Biochemist: What is the target, and where does the antibody meet it?

Structural biologist: It is a Sphingomonas toxin of the RelE/ParE family, from a type II toxin-antitoxin system. The site spans two helices and a neighbouring strand. All structures and outcomes here are computed predictions, not measurements.

Biochemist: The target sequence is: MPRLIWSEASLRDIGGINDFLTKENPQAAARIASGIKSTVLRLLDYPRVGRALGERFRVLGVRTTPYVIIYRLRDGDVEIARIRHGSENWLAEVEGPL

The starting antibody Fv, numbered sequentially along each chain, is: VH: EVQLVQSGAEVKKPGSSVKVSCKASGGFILFTAISWVRQAPGQGLEWMGVIMPLLVKTDYAQKFQGRVTITADESTSTAYMELSSLRSEDTAVYYCARATFGEESYYFSYWGQGTLVTVSS VL: NFMLTQPHSVSESPGKTVTISCTRSSGSIGSRYVQWYQQRPGSAPTTVIYRNSNRPSGVPDRFSGSIDSSSNSASLTISGLKTEDEADYYCQSQGSSSNHYVFGGGTKLTVL

Structure prediction before any mutation:
Amino acid sequence: MPRLIWSEASLRDIGGINDFLTKENPQAAARIASGIKSTVLRLLDYPRVGRALGERFRVLGVRTTPYVIIYRLRDGDVEIARIRHGSENWLAEVEGPL
Amino acid sequence: EVQLVQSGAEVKKPGSSVKVSCKASGGFILFTAISWVRQAPGQGLEWMGVIMPLLVKTDYAQKFQGRVTITADESTSTAYMELSSLRSEDTAVYYCARATFGEESYYFSYWGQGTLVTVSS
Amino acid sequence: NFMLTQPHSVSESPGKTVTISCTRSSGSIGSRYVQWYQQRPGSAPTTVIYRNSNRPSGVPDRFSGSIDSSSNSASLTISGLKTEDEADYYCQSQGSSSNHYVFGGGTKLTVL
């Protein structure tokens, strides 16, 4: 079974999402959190389901939400690099160090 | 406002197990880290372990490895701590405590009221 | 991992200033953030300082935190002491590799 690895940047992304939803849309928080978790677990079963983003990353949308998961495959494991709102300019950020 | 409400006090015999619940009211645990911290009478705080439900991750202090199990039920926003093979030195108040992953991450911003577990023959 | 050592007790008069130390046994105090918790008798702890020096909303500015790399310690400073500040105070930091948390032994503050 592949391991699930969370980058420091992805942990900060989770914190920002939690802070935003708690303040601005607390009723959506549970649905968005559950969607993120189910999508991450789906990546453990189907690591290549996301579309390729350059040579190193893949992107998979979280269904019914504006969020995307940016991840990569490393030695059989799934590493979550970022979780971003689809309207953000995240492409430039994932090209940097993770 | 988030409150962490724990289950009531328990009296247990040596060798048995206890399972303490911690329900987050007005909040949501999936985006959080829930730790369990105990305090024996007249003693300091002792961290036992943590669950991070979104990350699918659980970690335990080495002292409790093999005796403690921390779980979460996201649908009820409830975390659980089960301690097995109880001994008299496990008599303590058990707290759940919540951290988030944001700018204020990894400190315990909310604490449950505590659950007294008494282990006596 | 490491230990955080605090004085067992400190005391000071109302209106004065007290400093509670928290010394890290191995590794740099600055390598991980330090938090401070206040615990009044019969109550759960509450946060008074997080990330070395920040105060949560509602904590008076007379509470301050600092780091001293030369003594490998953190400090909680309480100025303008009030009788309501009488409590146990715990420092806390994270372990290096596993999201483990380490508490200091606690300091009983008496306000005479």

Heavy-chain Phe101 rests against target Ile14. Is binding impaired by F101Y?

Structural biologist: No, predicted binding is preserved. Tyrosine keeps Ile14 and also reaches target Leu11, without clear benefit, so the starting design remains the current lead.

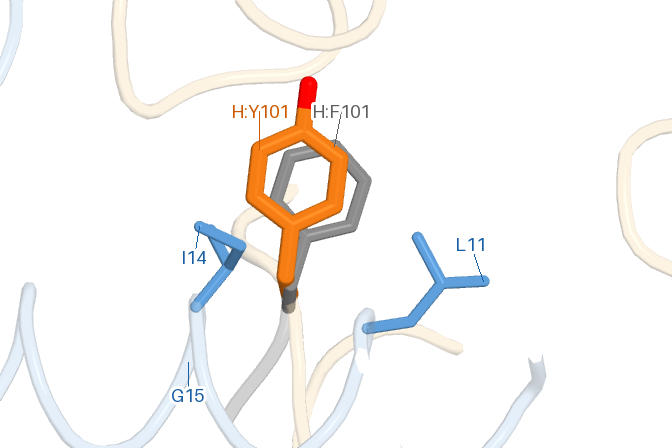
Heavy-chain F101Y, old side chain gray and new orange, with target Leu11, Ile14 and Gly15 in blue. Dashes in these pictures mark polar contacts in a single prediction; the text counts only contacts that most of the models share.

Biochemist: The backbone of heavy-chain Pro53 hydrogen-bonds to target Lys37. Does P53E/F101W, which also changes the ring against Ile14, hurt or help?

Structural biologist: It is predicted to hurt. Glutamate forms a salt bridge with Lys37 and tryptophan keeps Ile14, but heavy-chain Leu55 loses its backbone hydrogen bond to target Trp6. That loss may outweigh the new charge pair.

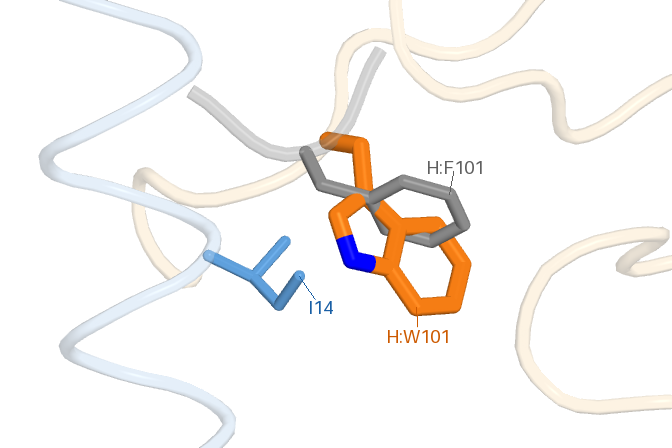
Heavy-chain F101W beside target Ile14, with the old binder laid onto the new pose.

Biochemist: Heavy-chain P53N/G102H changes that same proline and a glycine that grazes target Gly15. Does it gain or lose affinity?

Structural biologist: It loses predicted affinity. Asparagine only brushes Lys37, and histidine scarcely reaches target Asp19 and Lys23. Heavy-chain Phe28 and Phe101 also lose target Ala30 and Ile14 respectively, so firm contacts seem traded for marginal ones.

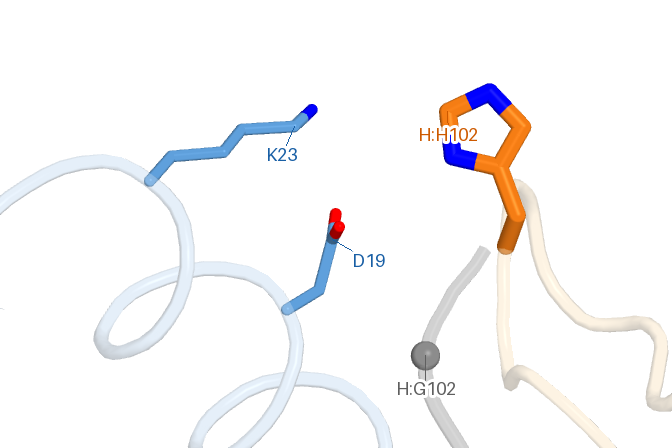
Heavy-chain G102H near target Asp19 and Lys23, with the old binder laid onto the new pose.

Biochemist: Heavy-chain Leu55 lies against target Trp6 and Leu11, while heavy-chain Tyr106 has no stable contact. Does binding go down with L55W/Y106A?

Structural biologist: Yes, predicted binding falls sharply, and no reliable arrangement of the complex emerges. Tryptophan may be too bulky, although this pair alone cannot assign blame.

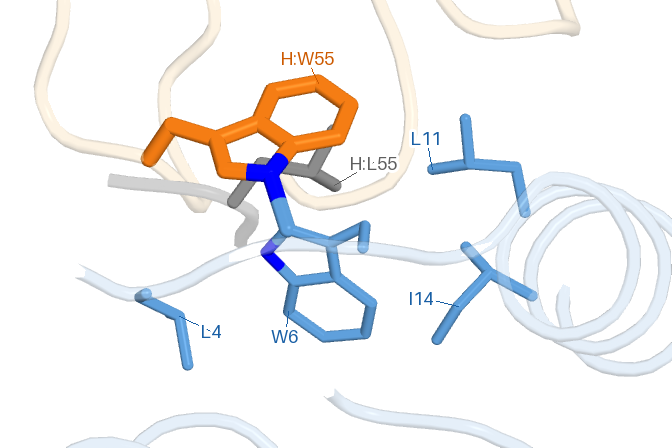
Heavy-chain L55W with target Leu4, Trp6, Leu11 and Ile14.

Biochemist: Heavy-chain Phe31 touches target Ile14, Ile17, Asn18, Leu21 and Ala33. Is binding impaired by F31L/Y106F?

Structural biologist: No, modelled binding holds about level. Leucine keeps Ile14, Asn18 and Ala33, and position 106 still has no steady partner. The Trp6 hydrogen bond disappears, but heavy-chain Leu54 gains Trp6 and Phe101 gains Leu11, perhaps compensating. Neither replacement is kept.

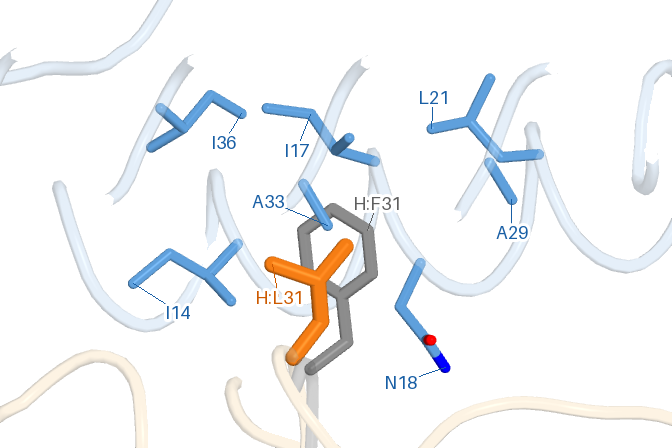
Heavy-chain F31L among target Ile14, Ile17, Asn18, Leu21 and Ala33.

Biochemist: Next to that phenylalanine, heavy-chain Leu30 contacts target Ala33, Ser34 and Lys37. Say whether L30H/F31I hurts or helps.

Structural biologist: It hurts, in the prediction. Histidine meets target Ala30 and Ala33, while isoleucine reaches only Asn18 and Ala33. Reduced coverage of the hydrophobic surface between the helices is the likely cost.

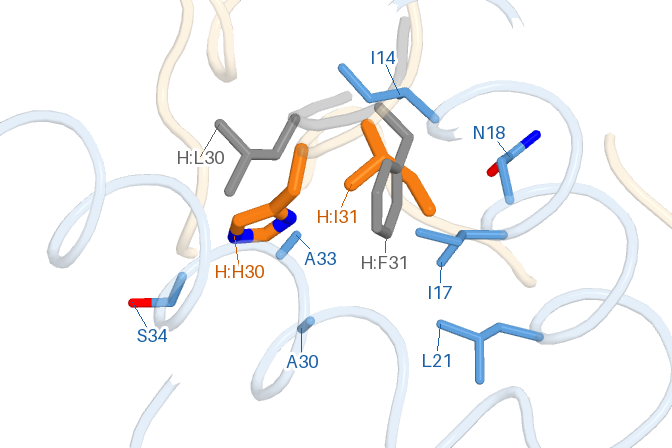
Heavy-chain L30H/F31I with target Ile14, Asn18, Ala30 and Ala33.

Biochemist: Heavy-chain Val56 only skims target Leu4, Lys37 and Leu41. Does V56A gain or lose affinity?

Structural biologist: It loses computed affinity. Alanine makes no lasting contact, and despite some new packing elsewhere, heavy-chain Leu54 loses target Ile36, while Leu55 loses Leu11 and the Trp6 hydrogen bond. Valine may help position its loop, CDR-H2.

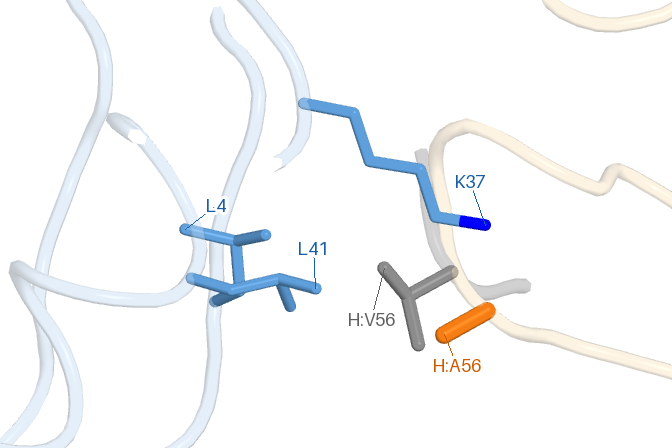
Heavy-chain V56A with target Leu4, Lys37 and Leu41.

Biochemist: Heavy-chain Phe28 covers target Ala30 and Ala33, and heavy-chain Thr100 grazes Asn18. After F28P/T100I, does binding go down?

Structural biologist: No, it is expected to stay level. Proline keeps only Ala30 and isoleucine still grazes Asn18. New packing of heavy-chain Val56 on Leu41 and Glu74 on Lys37 may offset the loss. The current lead is unchanged.

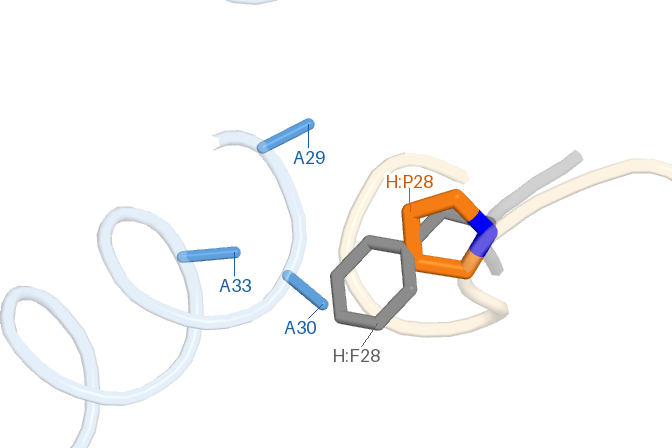
Heavy-chain F28P with target Ala29, Ala30 and Ala33.

Biochemist: Is binding impaired by heavy-chain L55W alone, replacing the leucine against Trp6 and Leu11?

Structural biologist: Yes, the predicted impairment is severe, and the antibody cannot be placed with confidence. This replacement therefore suffices without Y106A, probably because the large indole ring does not fit.

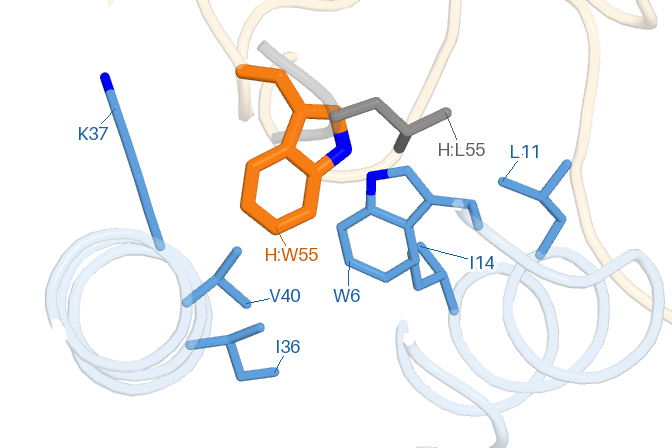
Heavy-chain L55W with target Trp6, Leu11, Ile14, Ile36, Lys37 and Val40.

Biochemist: Its neighbour, heavy-chain Leu54, sits against target Ile14, Ile36 and Lys37. Does L54I/L55V hurt or help?

Structural biologist: It hurts predicted binding. Isoleucine keeps the same partners, and valine retains Trp6 and the hydrogen bond but loses Leu11. Shorter reach, or branching close to the backbone at either position, could be responsible.

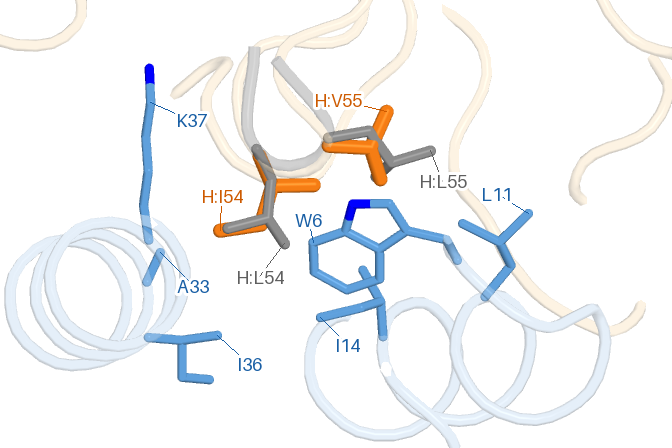
Heavy-chain L54I/L55V with target Trp6, Leu11, Ile14, Ile36 and Lys37.

Biochemist: Heavy-chain L30D/F31W changes the leucine on Ala33, Ser34 and Lys37 and the phenylalanine between the helices. Tell me whether it gains or loses affinity.

Structural biologist: It gains predicted affinity and becomes the current lead. Tryptophan keeps phenylalanine's partners, adds target Ala29, Ile32 and Ile36, and hydrogen-bonds to the Ala29 backbone. Aspartate touches only Ala33, and heavy-chain Pro53 and Leu54 loosen their hold on Lys37. The larger ring with its NH donor plausibly outweighs those losses, though both replacements arrive together.

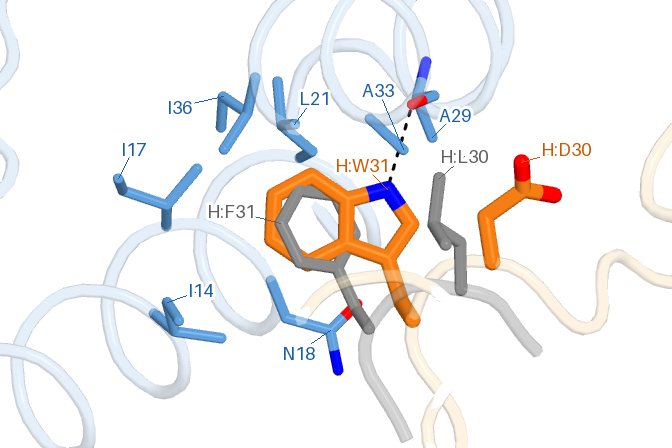
Heavy-chain L30D/F31W with target Ile14, Ile17, Leu21, Ala29, Ala33 and Ile36.

Biochemist: Starting from those contacts, does binding go down with heavy-chain D30F/W31V?

Structural biologist: Yes, modelled binding drops steeply, and the antibody shifts. Valine touches only Ile14 and Asn18, while phenylalanine takes over part of tryptophan's surface. Heavy-chain Leu54 loses its packing, and heavy-chain Glu104 approaches the like-charged target Asp19. Moving the aromatic ring one position seems to unseat the interface.

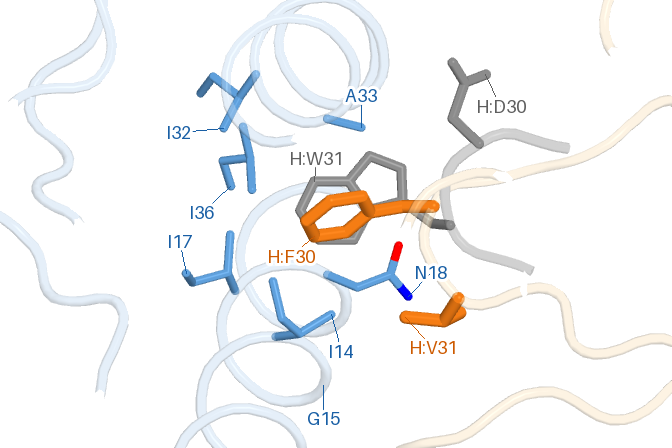
Heavy-chain D30F/W31V with target Ile14, Ile17, Asn18, Ala33 and Ile36.

Biochemist: Heavy-chain Thr32 has no consistent target contact. Is binding impaired by T32Y?

Structural biologist: Not at all; predicted binding is enhanced, and the replacement joins the current lead. Tyrosine hydrogen-bonds to target Asn18, apparently reaching an amide too distant for threonine.

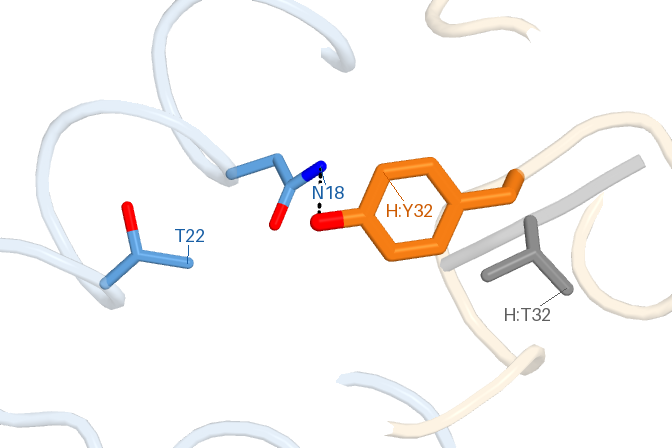
Heavy-chain T32Y with target Asn18 and Thr22.

Biochemist: Heavy-chain Asp30 touches Ala33, and Pro53 now only brushes Lys37. Say whether D30L/P53A hurts or helps.

Structural biologist: It helps, by prediction, and both replacements are carried forward. The restored leucine contacts Ala33 and Lys37, alanine's backbone hydrogen-bonds to Lys37, and heavy-chain Leu54 regains that lysine. Engaging both its hydrocarbon stem and charged tip probably outweighs some lost packing nearby, but neither replacement can take sole credit.

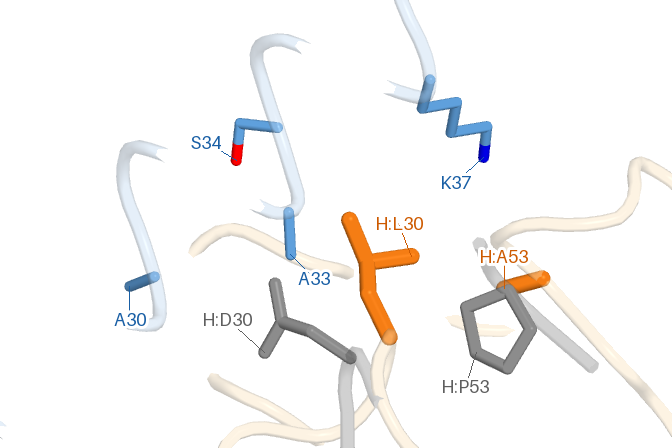
Heavy-chain D30L/P53A with target Ala30, Ala33, Ser34 and Lys37.

Biochemist: Heavy-chain Trp31 bridges the helices and bonds to the Ala29 backbone. Does W31Q gain or lose affinity?

Structural biologist: It is expected to lose affinity. Glutamine contacts only Asn18 and Ala33. It can donate hydrogen bonds too, but makes none to Ala29 and presumably lacks the nonpolar surface this spot favors.

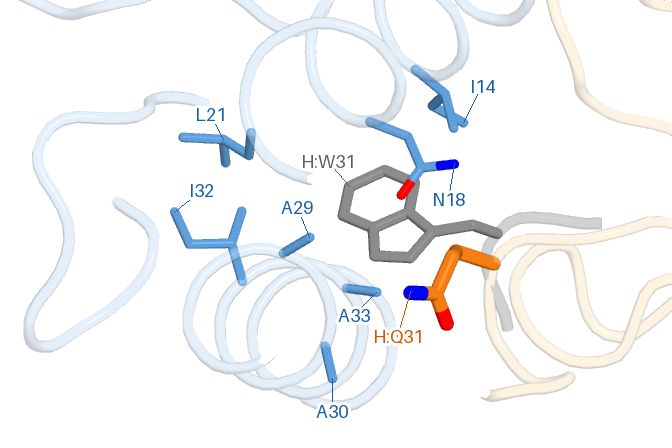
Heavy-chain W31Q with target Ile14, Asn18, Leu21, Ala29 and Ala33.

Biochemist: Heavy-chain F28L/W31F changes that tryptophan and the ring over Ala30 and Ala33. Does binding go down?

Structural biologist: Yes, computed binding goes down. Leucine touches Ala29 and Ala30. Phenylalanine keeps most of tryptophan's partners but lacks Ile32 and the hydrogen bond, and heavy-chain Leu30 slips off Lys37. That suggests the indole matters, although F28L may contribute.

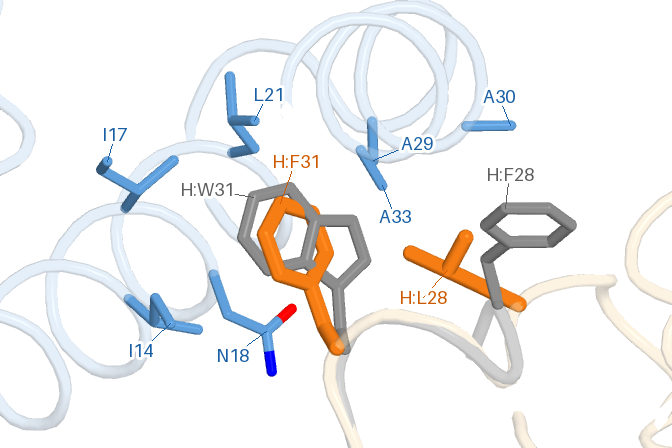
Heavy-chain F28L/W31F with target Ile14, Leu21, Ala29, Ala30 and Ala33.

Biochemist: Heavy-chain Glu103 lightly touches target Arg12. Is binding impaired by E103R?

Structural biologist: No, it is predicted to be preserved, and the current lead stays. Arginine grazes target Glu8 instead, so either charge finds an opposite one, probably too loosely to matter.

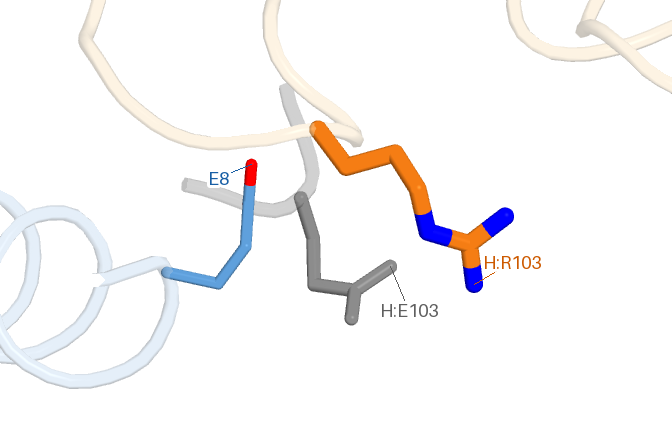
Heavy-chain E103R near target Glu8, with the old binder laid onto the new pose.

Biochemist: Heavy-chain Leu54 contacts Ile14, Ile36 and Lys37, and Phe101 shares Ile14. Does L54D/F101I hurt or help?

Structural biologist: It hurts predicted binding greatly, leaving no trustworthy pose from which to read contacts. Burying aspartate's charge against isoleucines is a plausible cause, but F101I cannot be excluded.

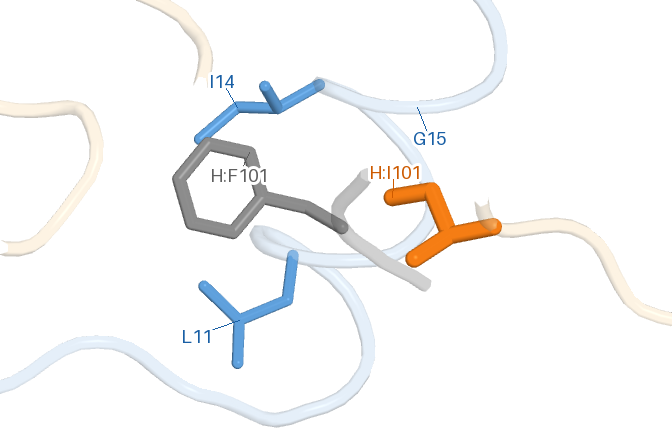
Heavy-chain F101I with target Leu11, Ile14 and Gly15, the variant laid onto the earlier design's pose.

Biochemist: Which design is best overall?

Structural biologist: The one carrying heavy-chain F31W/T32Y/P53A, with Leu30 restored. Its predicted interface is confident and far better than the starting one. Its sequence is: VH: EVQLVQSGAEVKKPGSSVKVSCKASGGFILWYAISWVRQAPGQGLEWMGVIMALLVKTDYAQKFQGRVTITADESTSTAYMELSSLRSEDTAVYYCARATFGEESYYFSYWGQGTLVTVSS VL: NFMLTQPHSVSESPGKTVTISCTRSSGSIGSRYVQWYQQRPGSAPTTVIYRNSNRPSGVPDRFSGSIDSSSNSASLTISGLKTEDEADYYCQSQGSSSNHYVFGGGTKLTVL

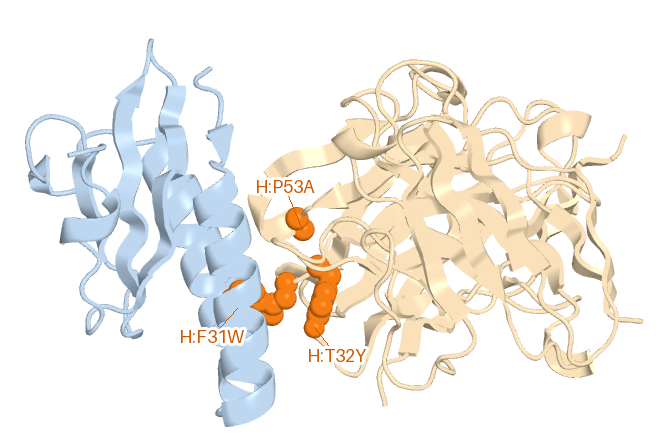
The whole final complex, target pale blue and binder pale orange, with side chains that differ from the start as orange spheres.

Biochemist: So what does this target want from a binder?

Structural biologist: The predictions favor a largely hydrophobic heavy-chain surface with well-placed hydrogen bonds. In CDR-H1, that means tryptophan at 31, spanning the helices and bonding to target Ala29, and tyrosine at 32 reaching target Asn18. Target Lys37 is best served by leucine at 30 together with alanine at 53, alongside a salt bridge from framework Glu74.

In CDR-H2, they favor leucine at 54 against target Ile14 and Ile36, leucine at 55 against Trp6 and Leu11, and valine at 56 beside Leu4 and Leu41. Heavy-chain positions 28, 101 and 103 appear more tolerant, with phenylalanine or tyrosine serving at 101.

The predictions argue against tryptophan at 55, alanine at 56 and glutamine at 31. With less certainty, because those replacements come in pairs, they also disfavor aspartate at 54, beta-branched residues at 54 and 55, polar side chains at 53, and moving the aromatic ring from 31 to 30.